# Designing an antibody Fv against NusA

The target is NusA, a probable transcription termination protein from the archaeon Halococcus morrhuae.

Its sequence, which may be one domain of the protein, is: MRVTLSDTALRHIALFEDVTGASAVDCLVDDDRVCFLVATGEMSDAIGPDGTTVEQVEERLDKRVSLVENADTAELFVANALAPAVVHNVTISENASTVAYAEVDRADTGVAIGRDGETIETARRLAERQFDIDDIELA

The binder is an antibody Fv that starts as: VH: EVQLVQSGAEVKKPGSSVKVSCKASGGTFSRYAIGWVRQAPGQGLEWMGGIIPILGRADYAQKFQGRVTITADESTTTAYMELSGLTSDDTAVYYCARDYYGSGFDYWGQGTTVTVSS VL: EIVLTQSPDFQSVTPKEKVTITCRASQRIGSYLHWYQQKPDQPPKLLIKYASQSISGVPSRFSGSGSGTDFTLTINGLEAEDAGTYYCHQSFSLPWTFGPGTKVDIK

Predicted structure:
């Protein structure tokens, strides 16, 4: 599925791919952070030994970086976007709108939301862009 | 091997236009930006603008906005730069160069000399 | 628009000596800074990308350092063939800009 990428997102993807050797299929750019949607199976290349490779990306961008692993199904995609929170199940409901209900381990609800809602909001943005999911609700 | 081959030298009268072509070969065309950089005699490098073919949009330096048009034809893997309203200050060598989203211009055309004289 | 300045404008250097060229950006640009060499009557050639990354086929005597606003190109052991003009270039934000160049001659 093809998404529209801004000029800034494309430049950040190119730098990411050059530094890490991994592929990014999407990139969300905010004022102080960037999130890369990493091609399936390439997260270890992106992170590098003890996180040193992704730290190089952060240093060069002068922004915090988060990574989400791409997935072929909406359910797995939503679970990946909420990592490292433990997600037991994801159910997609298609009524007036398409909503993903993520069953998150009770101990991990705060992790899934993230500081200031950053994780859940990022997950929502990626899910909408990649799978036309209108919202993610934690169950 | 990536190559960028530009059209030949041109001599133009003031007020006219010039259109320079840049044929790319030996690599993927649509994902790489083609930028246009000029150099007046004895002067430094000046970025004029560029196009990323997959996006279909061109960006221009403000100095050239309204006078320059940059286009790309994916079927022929050729980019074009047209500069209008030429004056003697536009006498320069015009280069096209390839870039991957701000990673630096890794391959350059041979340059096209444009001389503007009456 | 981001202004790049270079220092020095010109240097005449004895072979085998170290050459240092600086580039300063008018605002923070992370590591979106690239270096080029241009010999007379030739197009520029990319030497260093992203401030410090080497380019295949470029001699190891060329190195780059810096981030943010201050960047340095170093030629460690100048060779006669290195005579030419060196430019920095920022790709952090449009419009992209080049430094004014540093001419290096053999003494």
């Amino acid at each position: 599925m093809r998404v529209t990428l801004s000029d800034t997102a494309l430049r950040h993807i190119a730098l990411f791919e050059d530094v890490t050797g991994a592929s990014a299929v999407d990139c969300l750019v905010d004022d102080d952070r960037v999130c890369f949607l990493v091609a399936t199976g390439e997260m270890s290349d992106a992170i590098g030994p003890d996180g040193t490779t992704v730290e190089q990306v952060e240093e060069r961008l002068d922004k915090r970086v988060s990574l989400v692993e791409n997935a072929d199904t909406a359910e797995l995609f939503v679970a990946n976007a909420l990592a490292p929170a433990v997600v037991h199940n994801v159910t997609i409901s298609e009524n007036a709108s398409t909503v993903a209900y993520a069953e998150v381990d009770r101990a991990d609800t705060g992790v899934a939301i993230g500081r200031d809602g950053e994780t859940i909001e990022t997950a929502r943005r990626l899910a909408e862009r990649q799978f036309d999911i209108d919202d993610i609700e934690l169950a | 091997e990536v190559q960028l081959v530009q059209s030949g030298a041109e001599v133009k009268k003031p007020g006219s236009s010039v259109k320079v072509s840049c044929k790319a070969s030996g690599g993927t065309f649509s994902r790489y930006a083609i930028g246009w950089v000029r150099q007046a005699p004895g002067q430094g490098l000046e970025w004029m603008g560029g196009i990323i073919p997959i996006l279909g949009r061109a960006d221009y330096a403000q100095k050239f906005q309204g006078r320059v048009t940059i286009t790309a034809d994916e079927s022929t893997t050729t980019a074009y730069m047209e500069l209008s309203g030429l004056t003697s200050d536009d006498t320069a060598v015009y280069y096209c160069a390839r870039d991957y989203y701000g990673s630096g211009f890794d391959y350059w055309g041979q340059g096209t000399t444009v001389t503007v004289s009456s | 628009e981001i202004v790049l300045t270079q220092s020095p404008d010109f240097q005449s250097v004895t072979p085998k000596e170290k050459v240092t060229i600086t580039c300063r950006a008018s605002q923070r640009i992370g590591s979106y800074l690239h270096w080029y060499q241009q010999k007379p009557d030739q197009p520029p050639k990319l030497l260093i990308k992203y401030a410090s990354q080497s380019i295949s086929g470029v001699p190891s005597r060329f190195s780059g350092s810096g981030s943010g606003t201050d960047f340095t190109l170093t030629i460690n052991g100048l060779e006669a063939e290195d005579a030419g003009t060196y430019y920095c270039h920022q790709s952090f934000s449009l419009p992209w800009t080049f430094g004014p160049g540093t001419k290096v001659d053999i003494k």

The target site includes a helical stretch from Asp7 to Asp18 and the loop just before it, together with helical Arg60 and Leu61 and loop residues Asp62 and Lys63. It mixes acidic, basic and nonpolar side chains.

Binder residues carry H: for the heavy chain or L: for the light chain, and target residues have no prefix. Numbering runs sequentially along each chain and follows no antibody scheme. Every structure and every change in binding here is a computed prediction, untested by experiment. Each candidate is made from, and compared with, the best design so far, called the baseline.

## The light-chain loops and CDR-H1

The first candidate combines L:Y50W and L:F92Y, and ranks as poorly as the starting design. One mutation enlarges an aromatic side chain in CDR-L2, and the other adds a hydroxyl in CDR-L3. Neither design can be placed reliably on the target, so there are no contacts to compare.

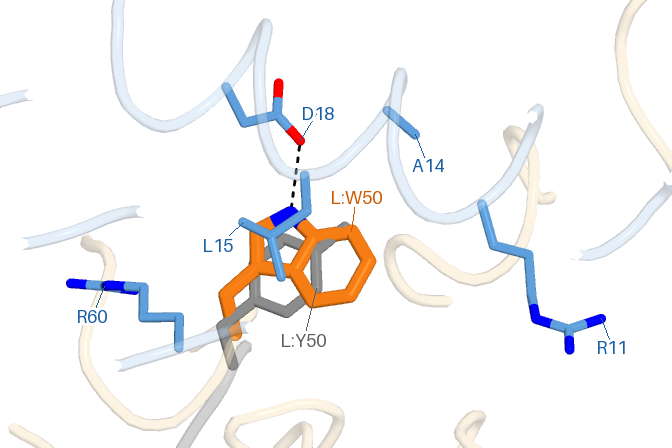
L:Y50W is shown with target Arg11, Leu15, Asp18 and Arg60, with the old side chain in gray, the new one in orange and target residues in blue. These views use one predicted model apiece and draw its polar contacts as dashes; the text follows the consensus of the predictions, so the two can differ.

With L:R28H and L:Q53W, the prediction stays equally poor. CDR-L1 gives up a positive charge and CDR-L2 trades an amide for a bulky ring, but the Fv's position remains uncertain. The starting design is still the baseline.

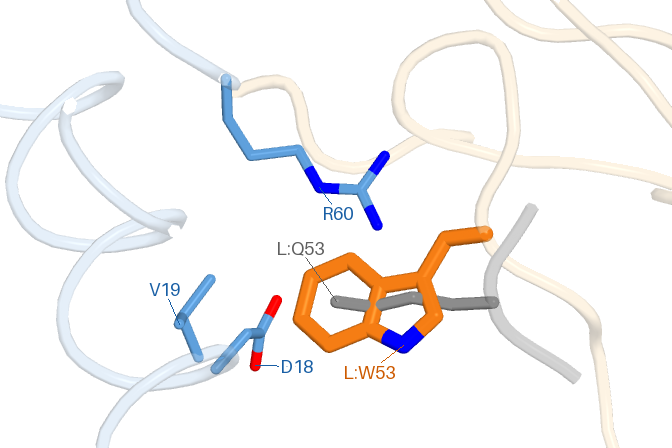
L:Q53W is shown with target Asp18, Val19 and Arg60.

Pairing H:A33E with L:F92Y also scores level with the start. An added acid in CDR-H1, alongside the tyrosine, yields no dependable model of the complex, and the pair is set aside.

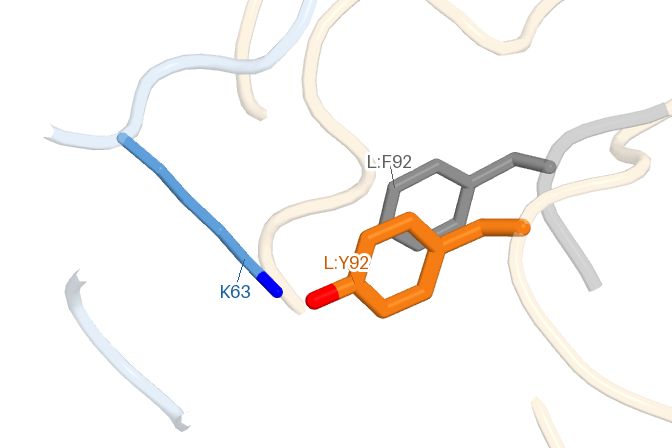
L:F92Y is shown with target Lys63.

The combination of L:F92Y and L:L94H ranks just as poorly, but is carried forward as the baseline. Both mutations make CDR-L3 more polar. The binding geometry is still unresolved, so their adoption is no evidence that either helps.

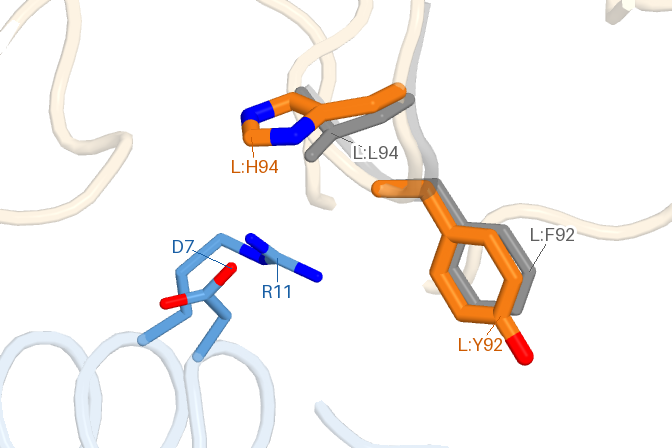
L:F92Y and L:L94H are shown with target Asp7 and Arg11.

## CDR-H2 and CDR-L3

The next candidate carries H:D59R and L:S93E, and is predicted to bind far better. A defined interface now appears: H:Arg59 lies against Asp7 and forms a salt bridge with it, while L:Glu93 only grazes Arg11.

The charge reversal offers a likely explanation, since an aspartate facing Asp7 would be repelled where an arginine is attracted. The mutations arrive together, however, so their shares are unknown. Both enter the baseline.

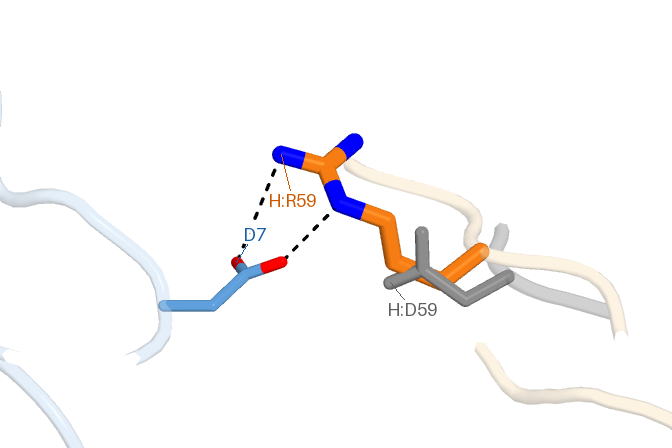
H:D59R is shown with target Asp7.

Together, H:R59D, L:E93D and L:H94L score far below this baseline and are dropped. Before the change, H:Arg59 and L:His94 both rest against Asp7, and L:Glu93 brushes Arg11. Afterwards there is no reliable complex. Returning an acid to H:59 plausibly disrupts the pairing with Asp7, though the light-chain mutations may contribute.

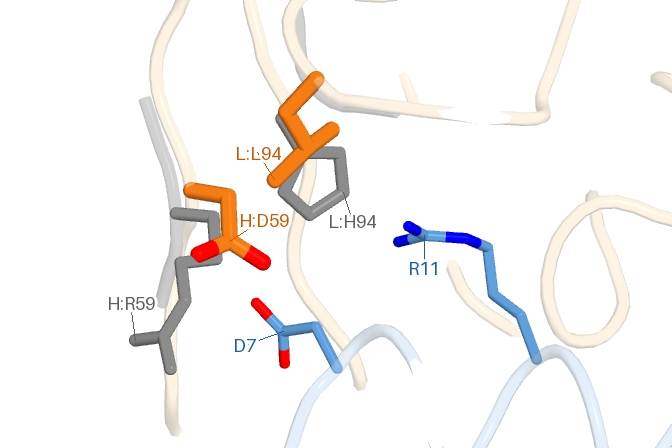
L:H94L and H:R59D are shown with target Asp7 and Arg11.

On its own, H:R57W leaves predicted binding about the same. H:Arg57 makes a hydrogen bond to the Leu5 backbone and a salt bridge to Asp7. Tryptophan instead lies against Asp7 and Leu10, while H:Arg59 and L:His94 lose their packing against Asp7. The ring's new contact surface may roughly repay these losses. The baseline keeps arginine.

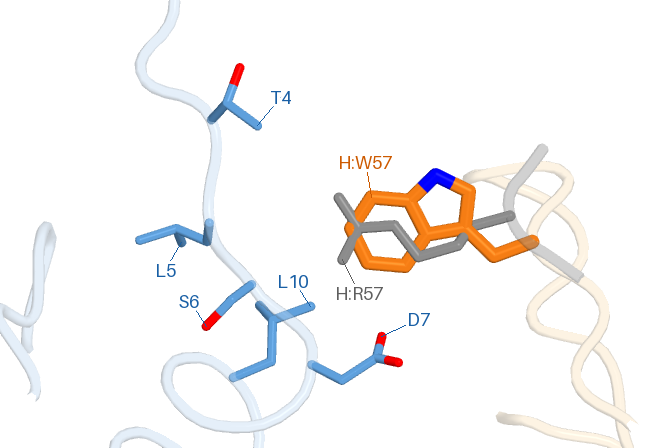
H:R57W is shown with target Thr4, Leu5, Ser6, Asp7 and Leu10.

## Around Arg11, Asp18 and Arg60

A candidate with L:S52D, L:H94L and L:W96Y comes out far ahead in the prediction and becomes the baseline. L:Ser52 hardly reaches Arg60, whereas aspartate forms a salt bridge with it. L:Trp96 only skims Arg11, whereas tyrosine packs against it. At L:94, the restored leucine sits against Asp7 as histidine did.

These contacts illustrate two ways to engage an arginine: pair its charge with a carboxylate, or set an aromatic ring against its long side chain. Either or both could underlie the gain, and a contribution from leucine cannot be excluded.

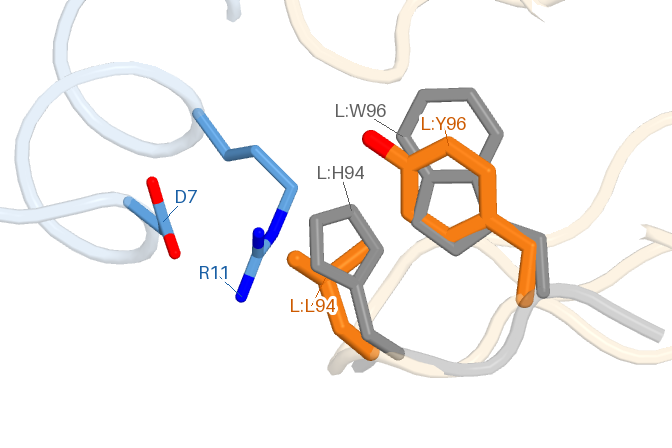
L:H94L and L:W96Y are shown with target Asp7 and Arg11.

L:Q53Y ranks about level with the baseline and is not kept. Glutamine hydrogen-bonds to Asp18. Tyrosine gives up that bond, lies against Asp18 and Arg60, and hydrogen-bonds to Gln56. The exchange appears even, a reminder that touching more of the target need not improve predicted binding.

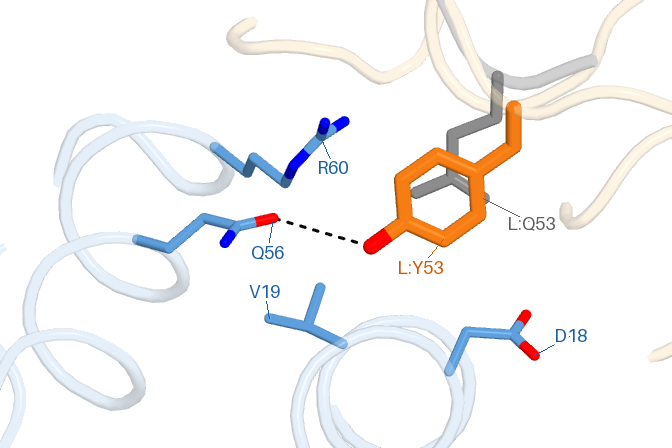
L:Q53Y is shown with target Asp18, Val19, Gln56 and Arg60.

Restoring the starting residues through H:R59D, L:E93S and L:Y96W is predicted to impair binding severely. The side chains removed supply a salt bridge to Asp7, a glancing contact with Arg11 and packing against Arg11, respectively. Without them the Fv has no trustworthy placement, which suggests that L:Asp52 cannot make up for their combined loss. The baseline stands.

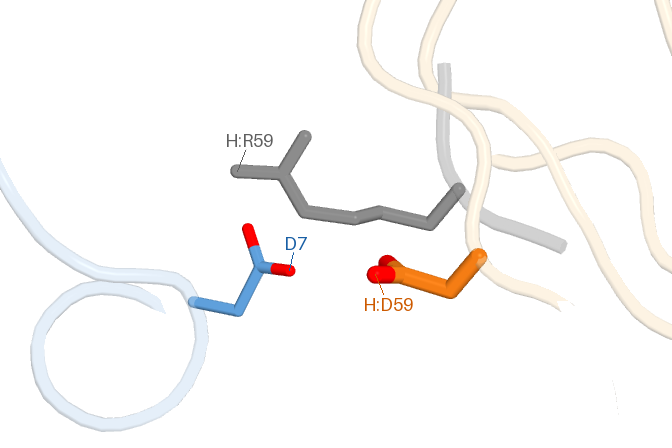
H:R59D is shown with target Asp7.

For L:E93D with L:L94T, the prediction is essentially unchanged. The shorter acid turns a marginal contact with Arg11 into a salt bridge, and L:Tyr32 gains a hydrogen bond to the His12 backbone. Threonine, however, loses leucine's packing against Asp7 and only brushes Arg11. Gains and losses may cancel, and neither mutation is retained.

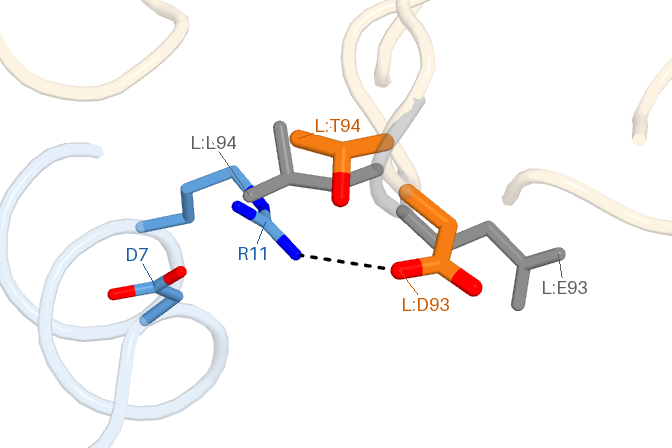
L:L94T and L:E93D are shown with target Asp7 and Arg11.

The candidate bearing H:R31S, L:H89Q and L:L94T ranks lower and is discarded. Neither H:31 nor L:89 contacts the target consistently, before or after mutation. Threonine again exchanges packing against Asp7 for a faint touch on Arg11, and this time L:Tyr32 loses its packing against Arg11.

Lost packing with no new salt bridge to offset it could explain the decline. Indirect effects from the other two mutations are also possible.

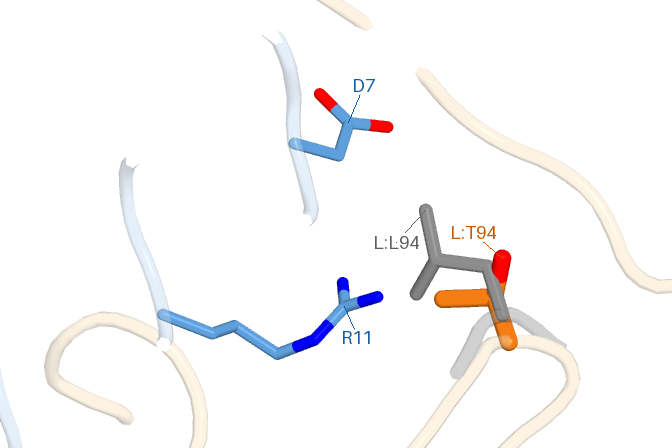
L:L94T is shown with target Asp7 and Arg11.

## CDR-H1 and CDR-H2

H:A33N and H:G50Y together are predicted to improve binding, and both join the baseline. Neither alanine nor asparagine at H:33 holds a steady contact with the target. H:Gly50 has none either, but tyrosine reaches Asp7 and hydrogen-bonds to it.

A tyrosine hydroxyl suits an acidic partner, so this bond is a plausible source of the gain. The asparagine could still help indirectly, and neither mutation is tested alone.

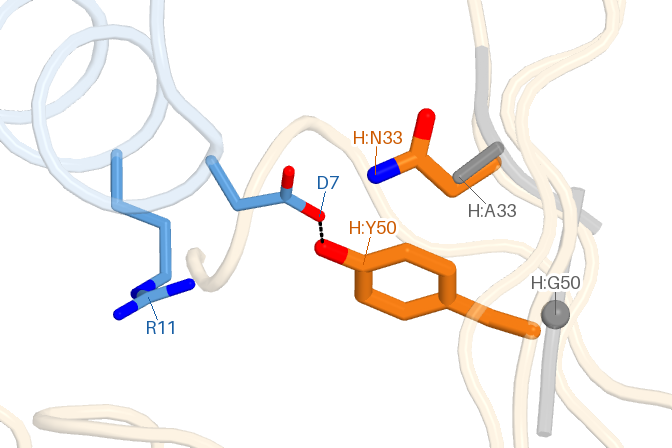
H:G50Y and H:A33N are shown with target Asp7 and Arg11.

## CDR-L1 and CDR-L2

The single mutation L:S31E comes out far behind in the prediction, so serine stays. L:Ser31 nestles against Arg60, and their backbones share a hydrogen bond. With glutamate, the complex can no longer be modelled with confidence.

An acid near an arginine might seem attractive, but backbone pairing requires a close approach, and the longer, charged side chain may not fit. Without a reliable structure, this remains an inference.

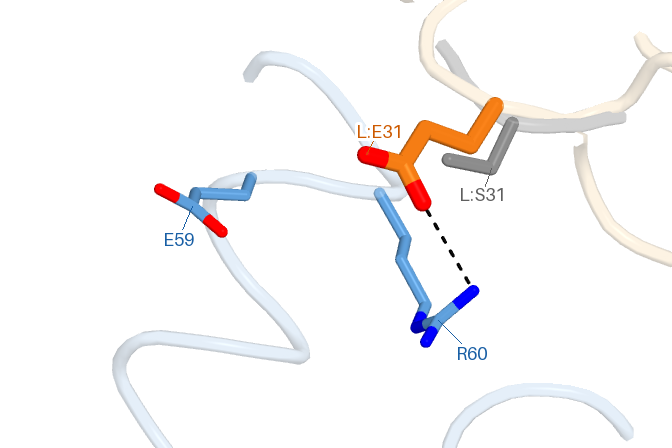
L:S31E is shown with target Glu59 and Arg60.

Combining L:Q53K with L:H89Q scores about the same as the baseline, which is retained. Lysine replaces glutamine's hydrogen bond to Asp18 with packing and a salt bridge, but also brings positive charge close to Arg60. Attraction and repulsion may balance. Neither residue at L:89 makes a lasting target contact.

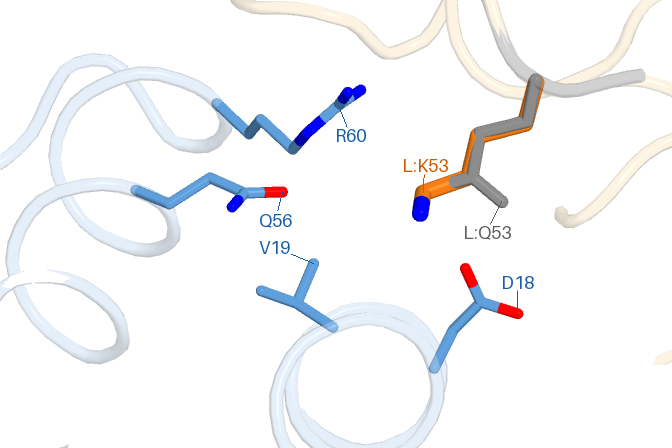
L:Q53K is shown with target Asp18, Val19, Gln56 and Arg60.

## The whole interface

The best design overall is the baseline established by H:A33N and H:G50Y. It also carries H:D59R, L:S52D, L:F92Y, L:S93E and L:W96Y, with L:94 back at its original leucine. It is predicted to bind far better than the start, through a confidently modelled interface.

Its sequence is: VH: EVQLVQSGAEVKKPGSSVKVSCKASGGTFSRYNIGWVRQAPGQGLEWMGYIIPILGRARYAQKFQGRVTITADESTTTAYMELSGLTSDDTAVYYCARDYYGSGFDYWGQGTTVTVSS VL: EIVLTQSPDFQSVTPKEKVTITCRASQRIGSYLHWYQQKPDQPPKLLIKYADQSISGVPSRFSGSGSGTDFTLTINGLEAEDAGTYYCHQSYELPYTFGPGTKVDIK

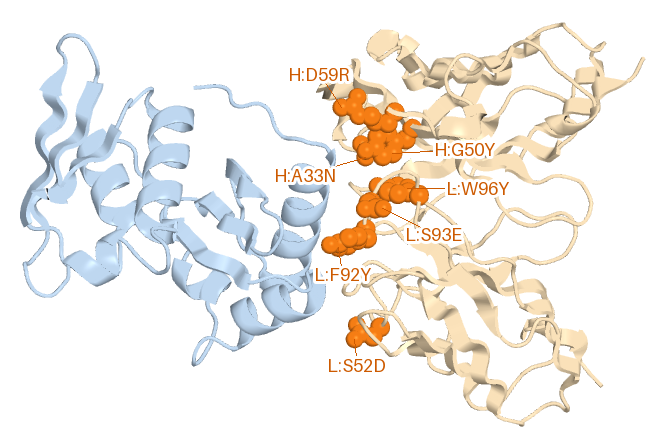
The final complex is shown with the target in pale blue, the binder in pale orange and side chains that differ from the start as orange spheres.

The predictions favor positive charges and hydrogen-bond donors around Asp7. H:Arg57 and H:Arg59 form salt bridges with it, H:Tyr50 adds a hydrogen bond, and L:Leu94 supplies packing. Elsewhere the favored design also pairs opposite charges: L:Asp52 with Arg60, L:Arg28 with Asp62, and framework L:Lys49 with Asp18.

Tyrosines cover much of the helical surface. H:Tyr101 meets Leu10, H:Tyr100 meets Ala14, L:Tyr96 meets Arg11, and L:Tyr50 lies against Leu15 and Asp18. L:Tyr32 spans Arg11, His12, Leu15 and Leu61, while the backbones of L:Ser91 and L:Tyr92 hydrogen-bond to Arg11. Several of these positions are never varied, so their importance is inferred from the model alone.

There is some freedom, with no predicted gain, for tryptophan at H:57 and for tyrosine or lysine at L:53. The predictions weigh against glutamate at L:31, against combinations that return aspartate to H:59 and, more tentatively, against giving up packing at L:94 without compensation. They favor a binder that is basic toward Asp7, aromatic along the helix, acidic at L:52, and small at L:31, where the two backbones meet.